Student: The target is ribonuclease BN from the PVC group, and the site mixes arginines and lysines with exposed hydrophobic side chains. How can a helical minibinder satisfy both?

Target: MKLKFLGTRGYIEPKTRRHSNHTSLMVIQNKKKIMIDCGETFKNKLKKINPDHIVITHVHPDHAFGLKNGTNCFVWATKTTWKLIDHFPIDKKYRKIIYPRKKQKIANVTFEAFEVMHSVKAPAVGYRITYNKKAFFYVPDVLWIEKRKAAFKNIIFYIGDGATIQRNMVRKDKATNKLYGHANIRQQLTWCKKENVKKMIITHQGSDIVKNEKKAKKIIEKLAKEREIDFELAFDGMEIDLE

Starting binder: SAIEAVEELMRLLESGKATAEQVFEAGERVLEEVDLNDAEARAVLMMMGLAQEAERKHPEKPEVPLPDLVDPKEYEAAYEALMKVLRKKLKELQ

Modelled complex:
């Protein structure tokens, strides 16, 4: 199983050569390509990317709006996500449903969706992804992971939210009393420490990272060392081979 | 330590005079240093959300106490829920 970061930029104006495309992770197994999220920067690029499957975390412009012109491959999303993008020109025969906490196979790779606090209007999931007894957890946008112990159980690494380094972004929706926002990288490293996960890979890079990656890396390095966690800042085109 | 994190946030809240920044930073310390279940974490995050709302809506008033910058009913609800969590945690840690 091979991973490729097709994009690592959060929903921010600044961009660089290293952080240009909206956050998207490609999972490649037996020549099958599973693209996780397809944001606006991928609009009209799906023919070149040629994924066999697309899997969606939530309906924000940087995660789903590359699908506005449709696609000719299977698209997997929760029922709530499908209701929000029902008007996208995706043929019903290609629409697959993700059921939270159900283990579902996509091209022989096991996906289990975990609901997360991130957005009220666009309910989000993270994915526990397993192949050949190796698992990782992928959640590009997250304030809090409910059932984190199950999501992080025996994972080889955590791929998390790089929107903010040291200060949480926390908001409350007045109508629903639900919380939304982003956990900082420091707190996510602490989640890894608490759950005995030895490595965090950071994607969905916020402005503090994109504008000055060298400075951001030094800050994160200190936070990671204090927690005995290895880290890596993902960049566009980065590959990981999970032999 | 977890005890110090809980005691500091309690002290700030009980004073009625803590700024949004002080409450938010103490809340982050509790999230870092204290073992919280999902409901307990939600109580901390609710108060932090009010603090960050105050900072967004009143950036020119950084020294004004948090209770004076937010809806009193929302603050009272978050305060009561959070103080219940913090009192319980303090007993568990001692």
């Amino acid at each position: 199983m091979k991973l490729k970061f097709l994009g690592t930029r959060g929903y921010i104006e600044p961009k660089t050569r290293r952080h240009s495309n909206h956050t998207s992770l490609m999972v490649i197994q037996n020549k099958k390509k599973i693209m996780i999220d397809c944001g606006e920067t991928f609009k009209n690029k799906l023919k070149k990317i040629n994924p066999d499957h697309i899997v969606i975390t939530h309906v924000h412009p940087d995660h789903a709006f590359g699908l506005k012109n449709g696609t000719n491959c299977f698209v997997w999303a929760t029922k709530t996500t499908w209701k929000l993008i029902d008007h996208f020109p995706i043929d019903k025969k290609y629409r697959k449903i993700i059921y939270p906490r159900k283990k579902q196979k996509i091209a022989n790779v096991t996906f289990e969706a975990f609901e997360v606090m991130h957005s009220v209007k666009a309910p989000a999931v993270g994915y526990r992804i397993t192949y050949n007894k190796k698992a990782f957890f992928y959640v590009p946008d997250v304030l809090w992971i409910e059932k984190r112990k199950a999501a992080f159980k025996n994972i080889i690494f955590y791929i998390g939210d790089g929107a903010t380094i040291q200060r949480n972004m926390v908001r409350k929706d007045k109508a629903t009393n639900k919380l939304y926002g982003h956990a900082n990288i420091r707190q996510q490293l602490t989640w890894c420490k608490k759950e005995n996960v030895k490595k965090m890979i950071i994607t969905h890079q916020g402005s503090d990272i994109v504008k000055n990656e060298k400075k951001a890396k030094k800050i994160i390095e200190k936070l990671a060392k204090e927690r005995e966690i290895d880290f890596e800042l993902a960049f566009d085109g980065m590959e990981i081979d999970l032999e | 330590s977890a005890i110090e994190a809980v005691e500091e946030l309690m002290r700030l809240l009980e004073s009625g005079k803590a700024t949004a920044e002080q409450v938010f930073e103490a809340g982050e310390r509790v999230l870092e240093e204290v073992d919280l279940n999902d409901a307990e974490a939600r109580a901390v995050l609710m108060m932090m959300g009010l603090a960050q709302e105050a900072e967004r809506k009143h950036p020119e008033k950084p020294e004004v106490p948090l209770p004076d910058l937010v809806d009193p009913k929302e603050y009272e609800a978050a305060y009561e829920a959070l103080m219940k969590v913090l009192r319980k945690k303090l007993k568990e840690l001692q």

Tutor: It has to pair the polar groups while covering the greasy ones. Every structure and binding outcome here is a model's prediction, with no assay behind it.

Student: Does Asp35Glu make it a weaker binder?

Tutor: Not weaker, just equivalent in the prediction. This loop residue goes from grazing target Lys194 to forming a salt bridge with target Lys149, but binder Glu32 loses its bridge to target Arg186. The two may cancel. The start remains the baseline.

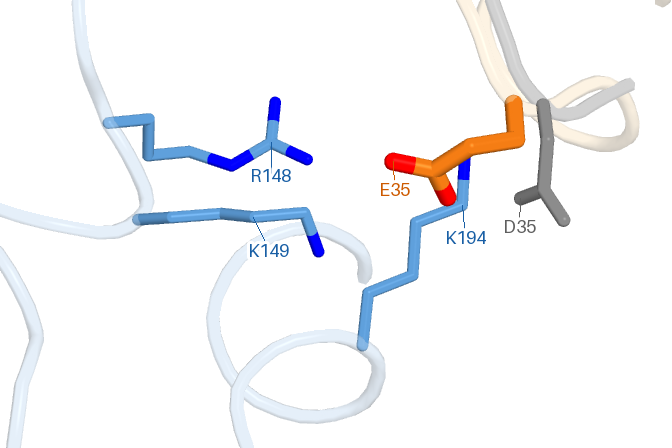
Asp35Glu near target Arg148, Lys149 and Lys194, with the old side chain gray, the new one orange and target residues blue. Only one of the repeated predictions is pictured each time, with dashes for its possible hydrogen bonds; the text goes by what most predictions agree on, which may be fewer bonds.

Student: How does Glu32Gln + Leu45Gln affect the favourability of binding?

Tutor: It is predicted to fall sharply, with no reliable pose. In the baseline, Glu32 pairs with target Arg186 and Arg227, while Leu45 rests against target Trp144, Val170 and Leu179. Losing a charge or putting an amide on that hydrophobic patch could each be costly.

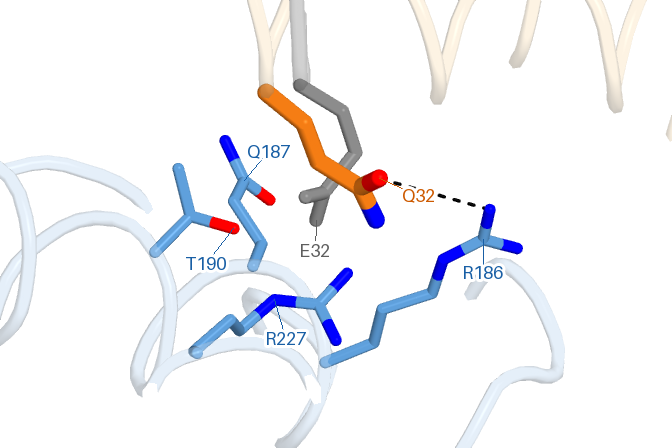
Glu32Gln with target Arg186, Gln187, Thr190 and Arg227.

Student: Does Leu31Met + Lys89Arg leave affinity intact?

Tutor: Predicted affinity actually increases, making this the baseline. Leu31 lay against target Gln187; the longer, flexible methionine reaches target Trp144 and hydrogen-bonds to Gln187 through its backbone. Position 89 has no lasting target contact either way, so methionine is the likelier cause, though it is not tested alone.

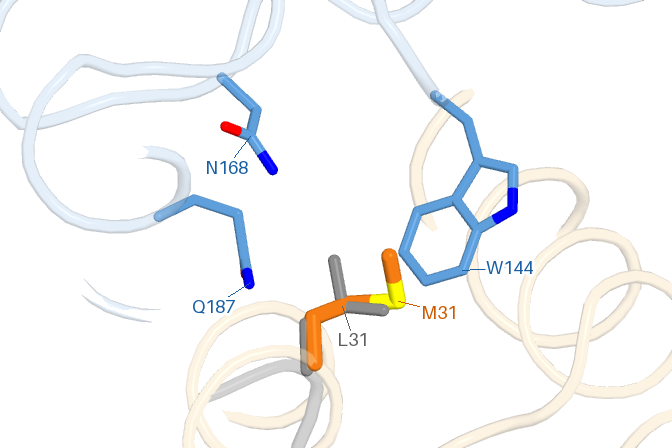
Leu31Met with target Trp144, Asn168 and Gln187.

Student: Is binding weaker with Glu28Thr + Arg42Gln?

Tutor: Yes, much weaker in the model, so the baseline stays. Glu28 in helix 2 hydrogen-bonds to the target's Asn168 backbone and Asn184, and pairs with Arg186; the shorter threonine merely touches Arg186. In helix 3, Gln42 still meets target Met117 but loses arginine's salt bridge to Glu146. Either loss could matter.

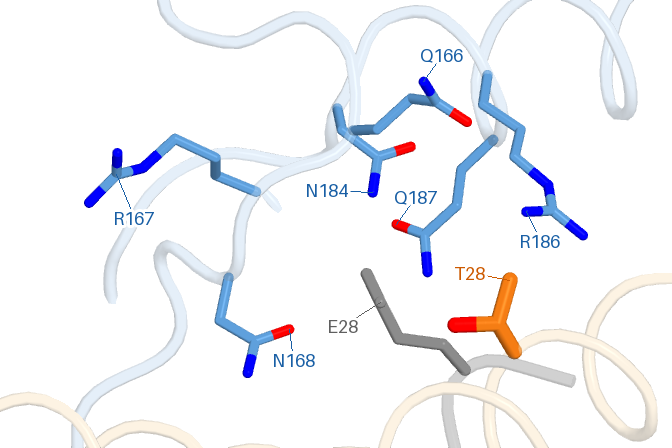
Glu28Thr with target Asn168, Asn184 and Arg186.

Student: How favourable is binding with Glu28Gln?

Tutor: The prediction is about the same, and we keep the baseline. Glutamine gives up the bridge to target Arg186, but retains both hydrogen bonds and adds one to the target's Gln166 backbone. Reach and hydrogen bonding seem to count for more than charge here.

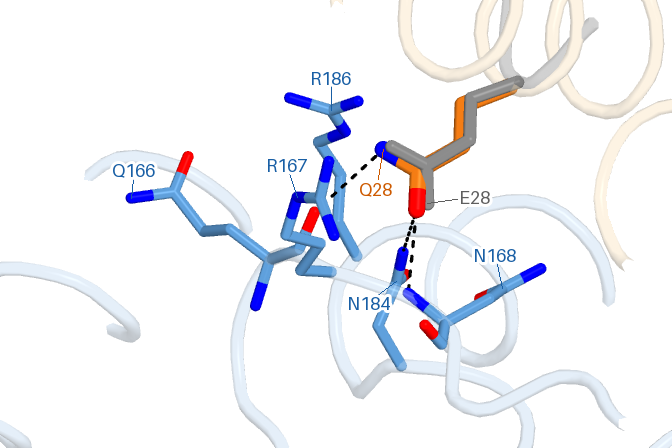
Glu28Gln with target Gln166, Asn168, Asn184 and Arg186.

Student: Does affinity survive Leu45Trp + Met46Ser?

Tutor: No, it is predicted to drop steeply, and no trustworthy pose emerges. Baseline Leu45 fits against target Leu143 and Val170, and Met46 against Lys172, Asn177 and Leu179. Tryptophan may crowd the patch, while serine may leave it uncovered.

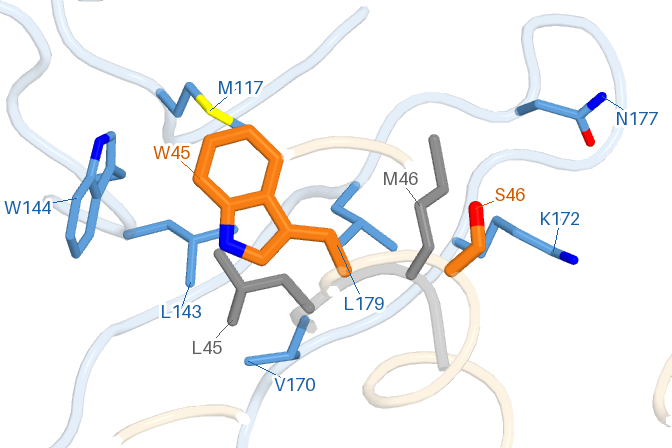
Leu45Trp + Met46Ser with target Leu143, Val170, Lys172 and Leu179.

Student: Would Leu36Lys weaken binding?

Tutor: Yes, the model expects a weaker binder, so it is dropped. The loop leucine only brushes target Trp144. Lysine brings a positive charge near target Lys149, and binder Asp35 loses its salt bridge to that residue, which suggests repulsion.

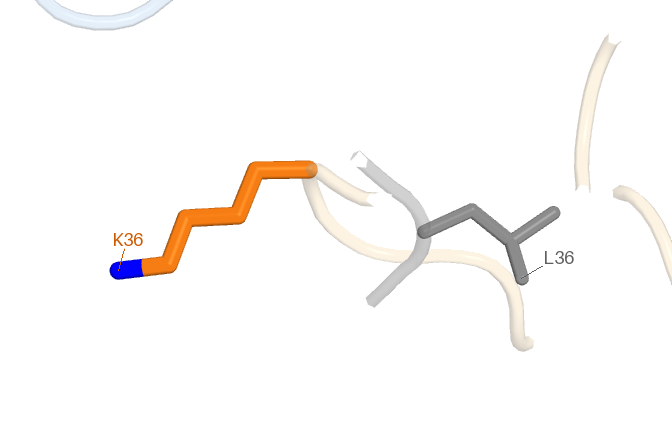
Leu36Lys, with no target residue near enough to be drawn.

Student: What happens to favourability with Asp38Val + Arg56Glu?

Tutor: It goes far down in the prediction. Valine cannot make Asp38's hydrogen bonds to the target's Trp144 and Lys147 backbone, and binder Arg42 loses its contacts with target Met117 and Glu146. Glu56 turns a like-charge encounter with target Arg171 into a salt bridge, yet the pair still fails to match the baseline.

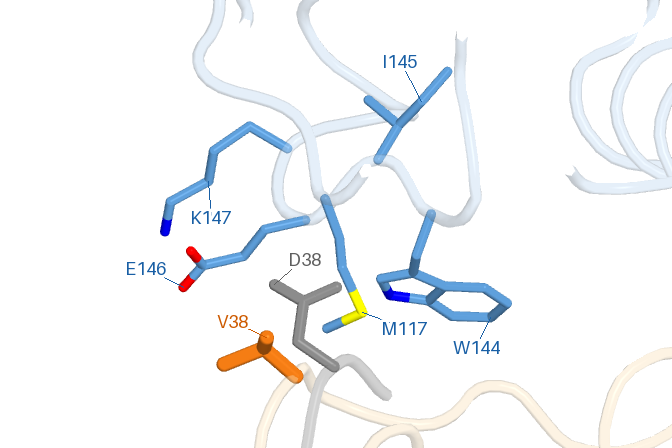
Asp38Val with target Trp144, Glu146 and Lys147.

Student: Is affinity preserved with Glu28Arg + Arg56Phe?

Tutor: No, predicted affinity falls a long way, without a dependable pose. Arg28 would put a positive charge where glutamate pairs with target Arg186, a plausible conflict. Phe56 also changes the side chain lying against target Arg171, so the blame is uncertain.

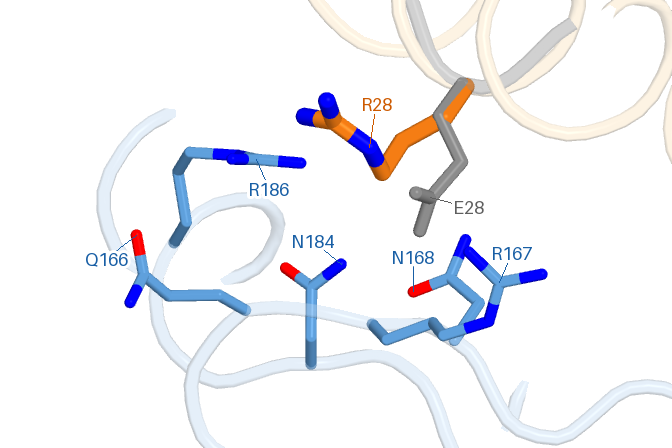
Glu28Arg laid onto the baseline's pose, with target Asn168, Asn184 and Arg186.

Student: Does Glu55Asp give a weaker binder?

Tutor: Just an equivalent one, as modelled, and the baseline holds. The shorter acid on helix 3 still forms the salt bridge with target Arg167, so either length appears to serve.

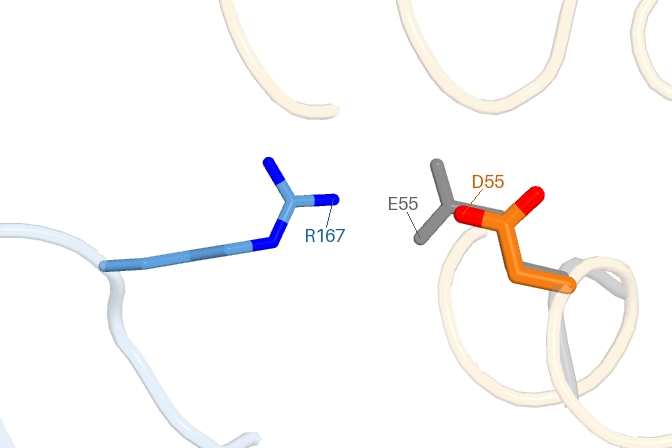
Glu55Asp with target Arg167.

Student: How does binding respond to Glu32Tyr + Arg42Asn?

Tutor: It is computed to be far less favourable, with no convincing pose. Glu32 pairs with target Arg227 and hydrogen-bonds to Thr190, while Arg42 pairs with target Glu146. Neutral replacements forfeit both salt bridges, and their separate effects are unknown.

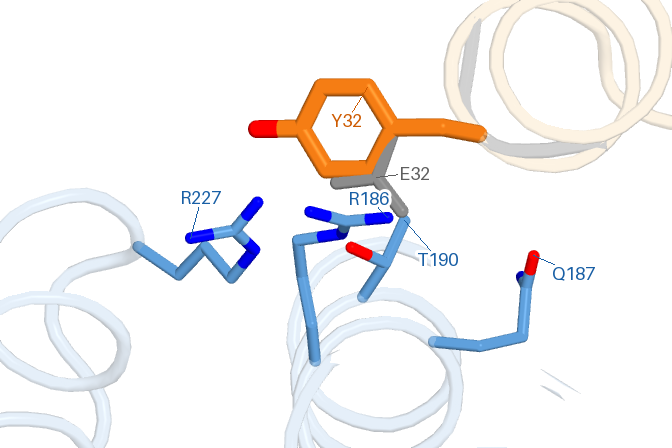
Glu32Tyr laid onto the baseline's pose, with target Arg186, Thr190 and Arg227.

Student: Does Ala41Lys + Glu74Ile keep affinity intact?

Tutor: No, a large drop is predicted, and the pose is unresolved. Ala41 sits against target Trp144, where a long, charged lysine may not fit. Isoleucine in helix 4 also cannot replace Glu74's salt bridge with target Lys172.

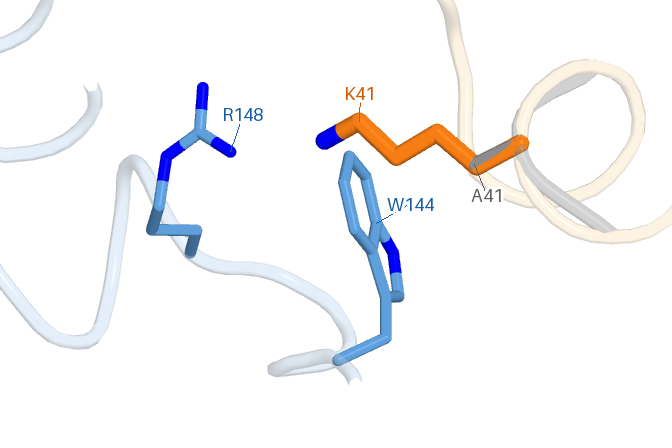
Ala41Lys laid onto the baseline's pose, with target Trp144 and Arg148.

Student: Is the binder any weaker with Gly49Ala?

Tutor: It is predicted to be stronger, in fact, and becomes the baseline. Glycine hardly reaches target Val170, whereas alanine's methyl nestles against Val170 and Arg171. It probably fills a small gap and may steady helix 3. The gain comes despite binder Asp35 losing its bridges to target Arg148 and Lys149.

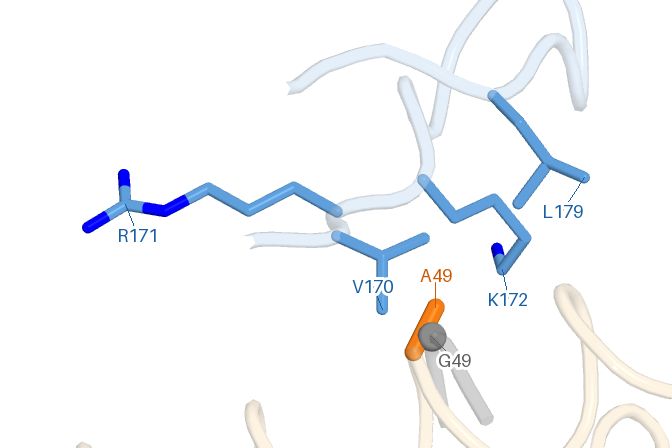
Gly49Ala with target Val170, Arg171, Lys172 and Leu179.

Student: How is favourability affected by Val34Tyr + Arg56Ile?

Tutor: It goes down in the model, so neither mutation is kept. Position 34 retains its backbone hydrogen bond to target Lys194, and Ile56 still touches target Arg171, now without the like charge. These contacts do not explain the decline.

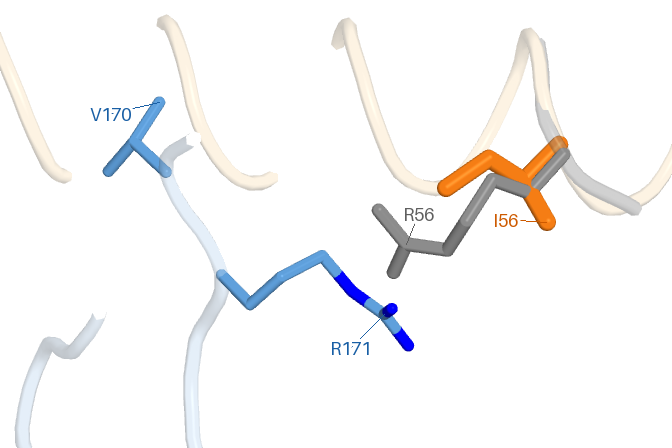
Arg56Ile with target Val170 and Arg171.

Student: Does affinity hold with Glu32Phe + Gln52Glu?

Tutor: Yes, predicted affinity is roughly intact, and the baseline is unchanged. Phenylalanine lies against target Thr190 but loses the hydrogen bond there and the bridge to Arg227. Glu52 trades hydrogen bonds to the target's Asn168 and Val170 backbone for a salt bridge with Arg171. Binder Glu25 also switches from target Arg167 to Arg186, so compensation is possible.

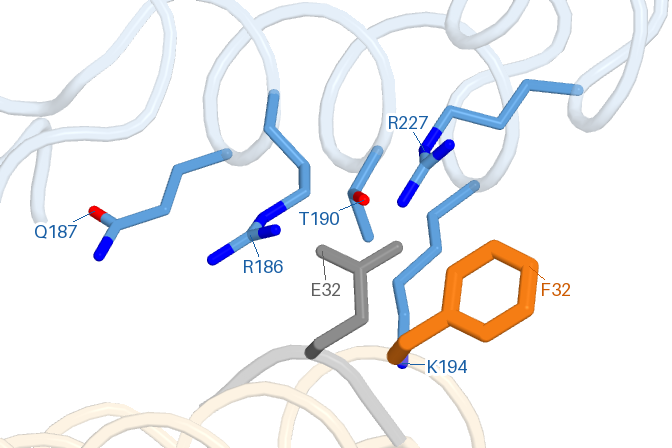
Glu32Phe with target Arg186, Thr190 and Arg227.

Student: Does Phe24Asn + Ala77Glu weaken binding?

Tutor: It comes out about equivalent in the prediction and is not adopted. Phe24 rests on target Arg167 and Asn168, while asparagine only skims Arg167. Position 77 stays without a consistent target contact. The aromatic ring seems dispensable, at least in this pairing.

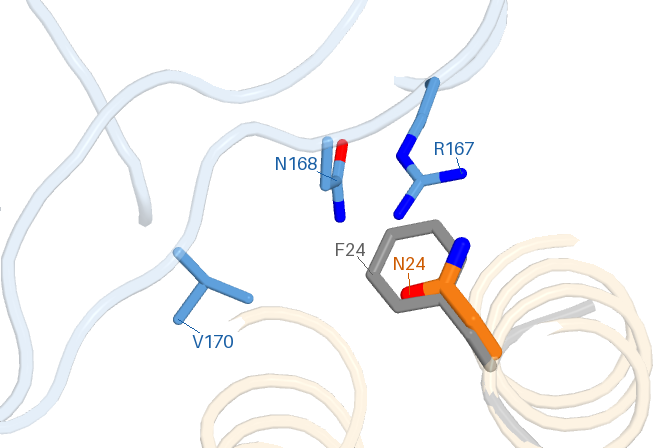
Phe24Asn with target Arg167, Asn168 and Val170.

Student: Which design is best overall?

Tutor: The one carrying Leu31Met + Gly49Ala + Lys89Arg. It is predicted to bind far better than the start, with a confidently modelled interface.

Final binder: SAIEAVEELMRLLESGKATAEQVFEAGERVMEEVDLNDAEARAVLMMMALAQEAERKHPEKPEVPLPDLVDPKEYEAAYEALMKVLRKRLKELQ

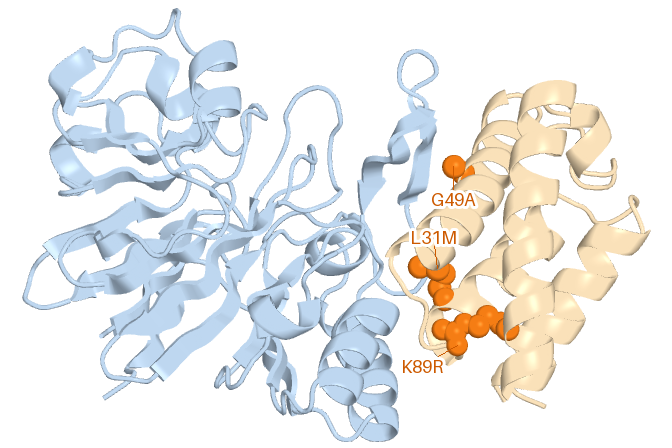
The final complex, with the target pale blue, the binder pale orange and side chains that differ from the start as orange spheres.

Student: So what does this target want from a binder?

Tutor: The predictions favor a closely fitted hydrophobic centre: binder Met31 and Ala41 on target Trp144, and binder Leu45, Met46 and Ala49 across target Leu143, Val170 and Leu179. Around it, they favor glutamate or glutamine at binder position 28 for hydrogen bonding, and either acid at 55 facing target Arg167. Binder Asp38, Arg42 and Glu74 look worth keeping for their polar contacts, though they change only in paired mutations. Glu32 is replaceable in one such pair.

The predictions argue against lysine at binder position 36. More tentatively, they discourage positive charge at 28 or 41, and bulky or polar replacements at 45 and 46. An extra salt bridge is no guarantee either: every design replacing binder Arg56 fares worse, even when it gains one, although a second mutation may be responsible each time.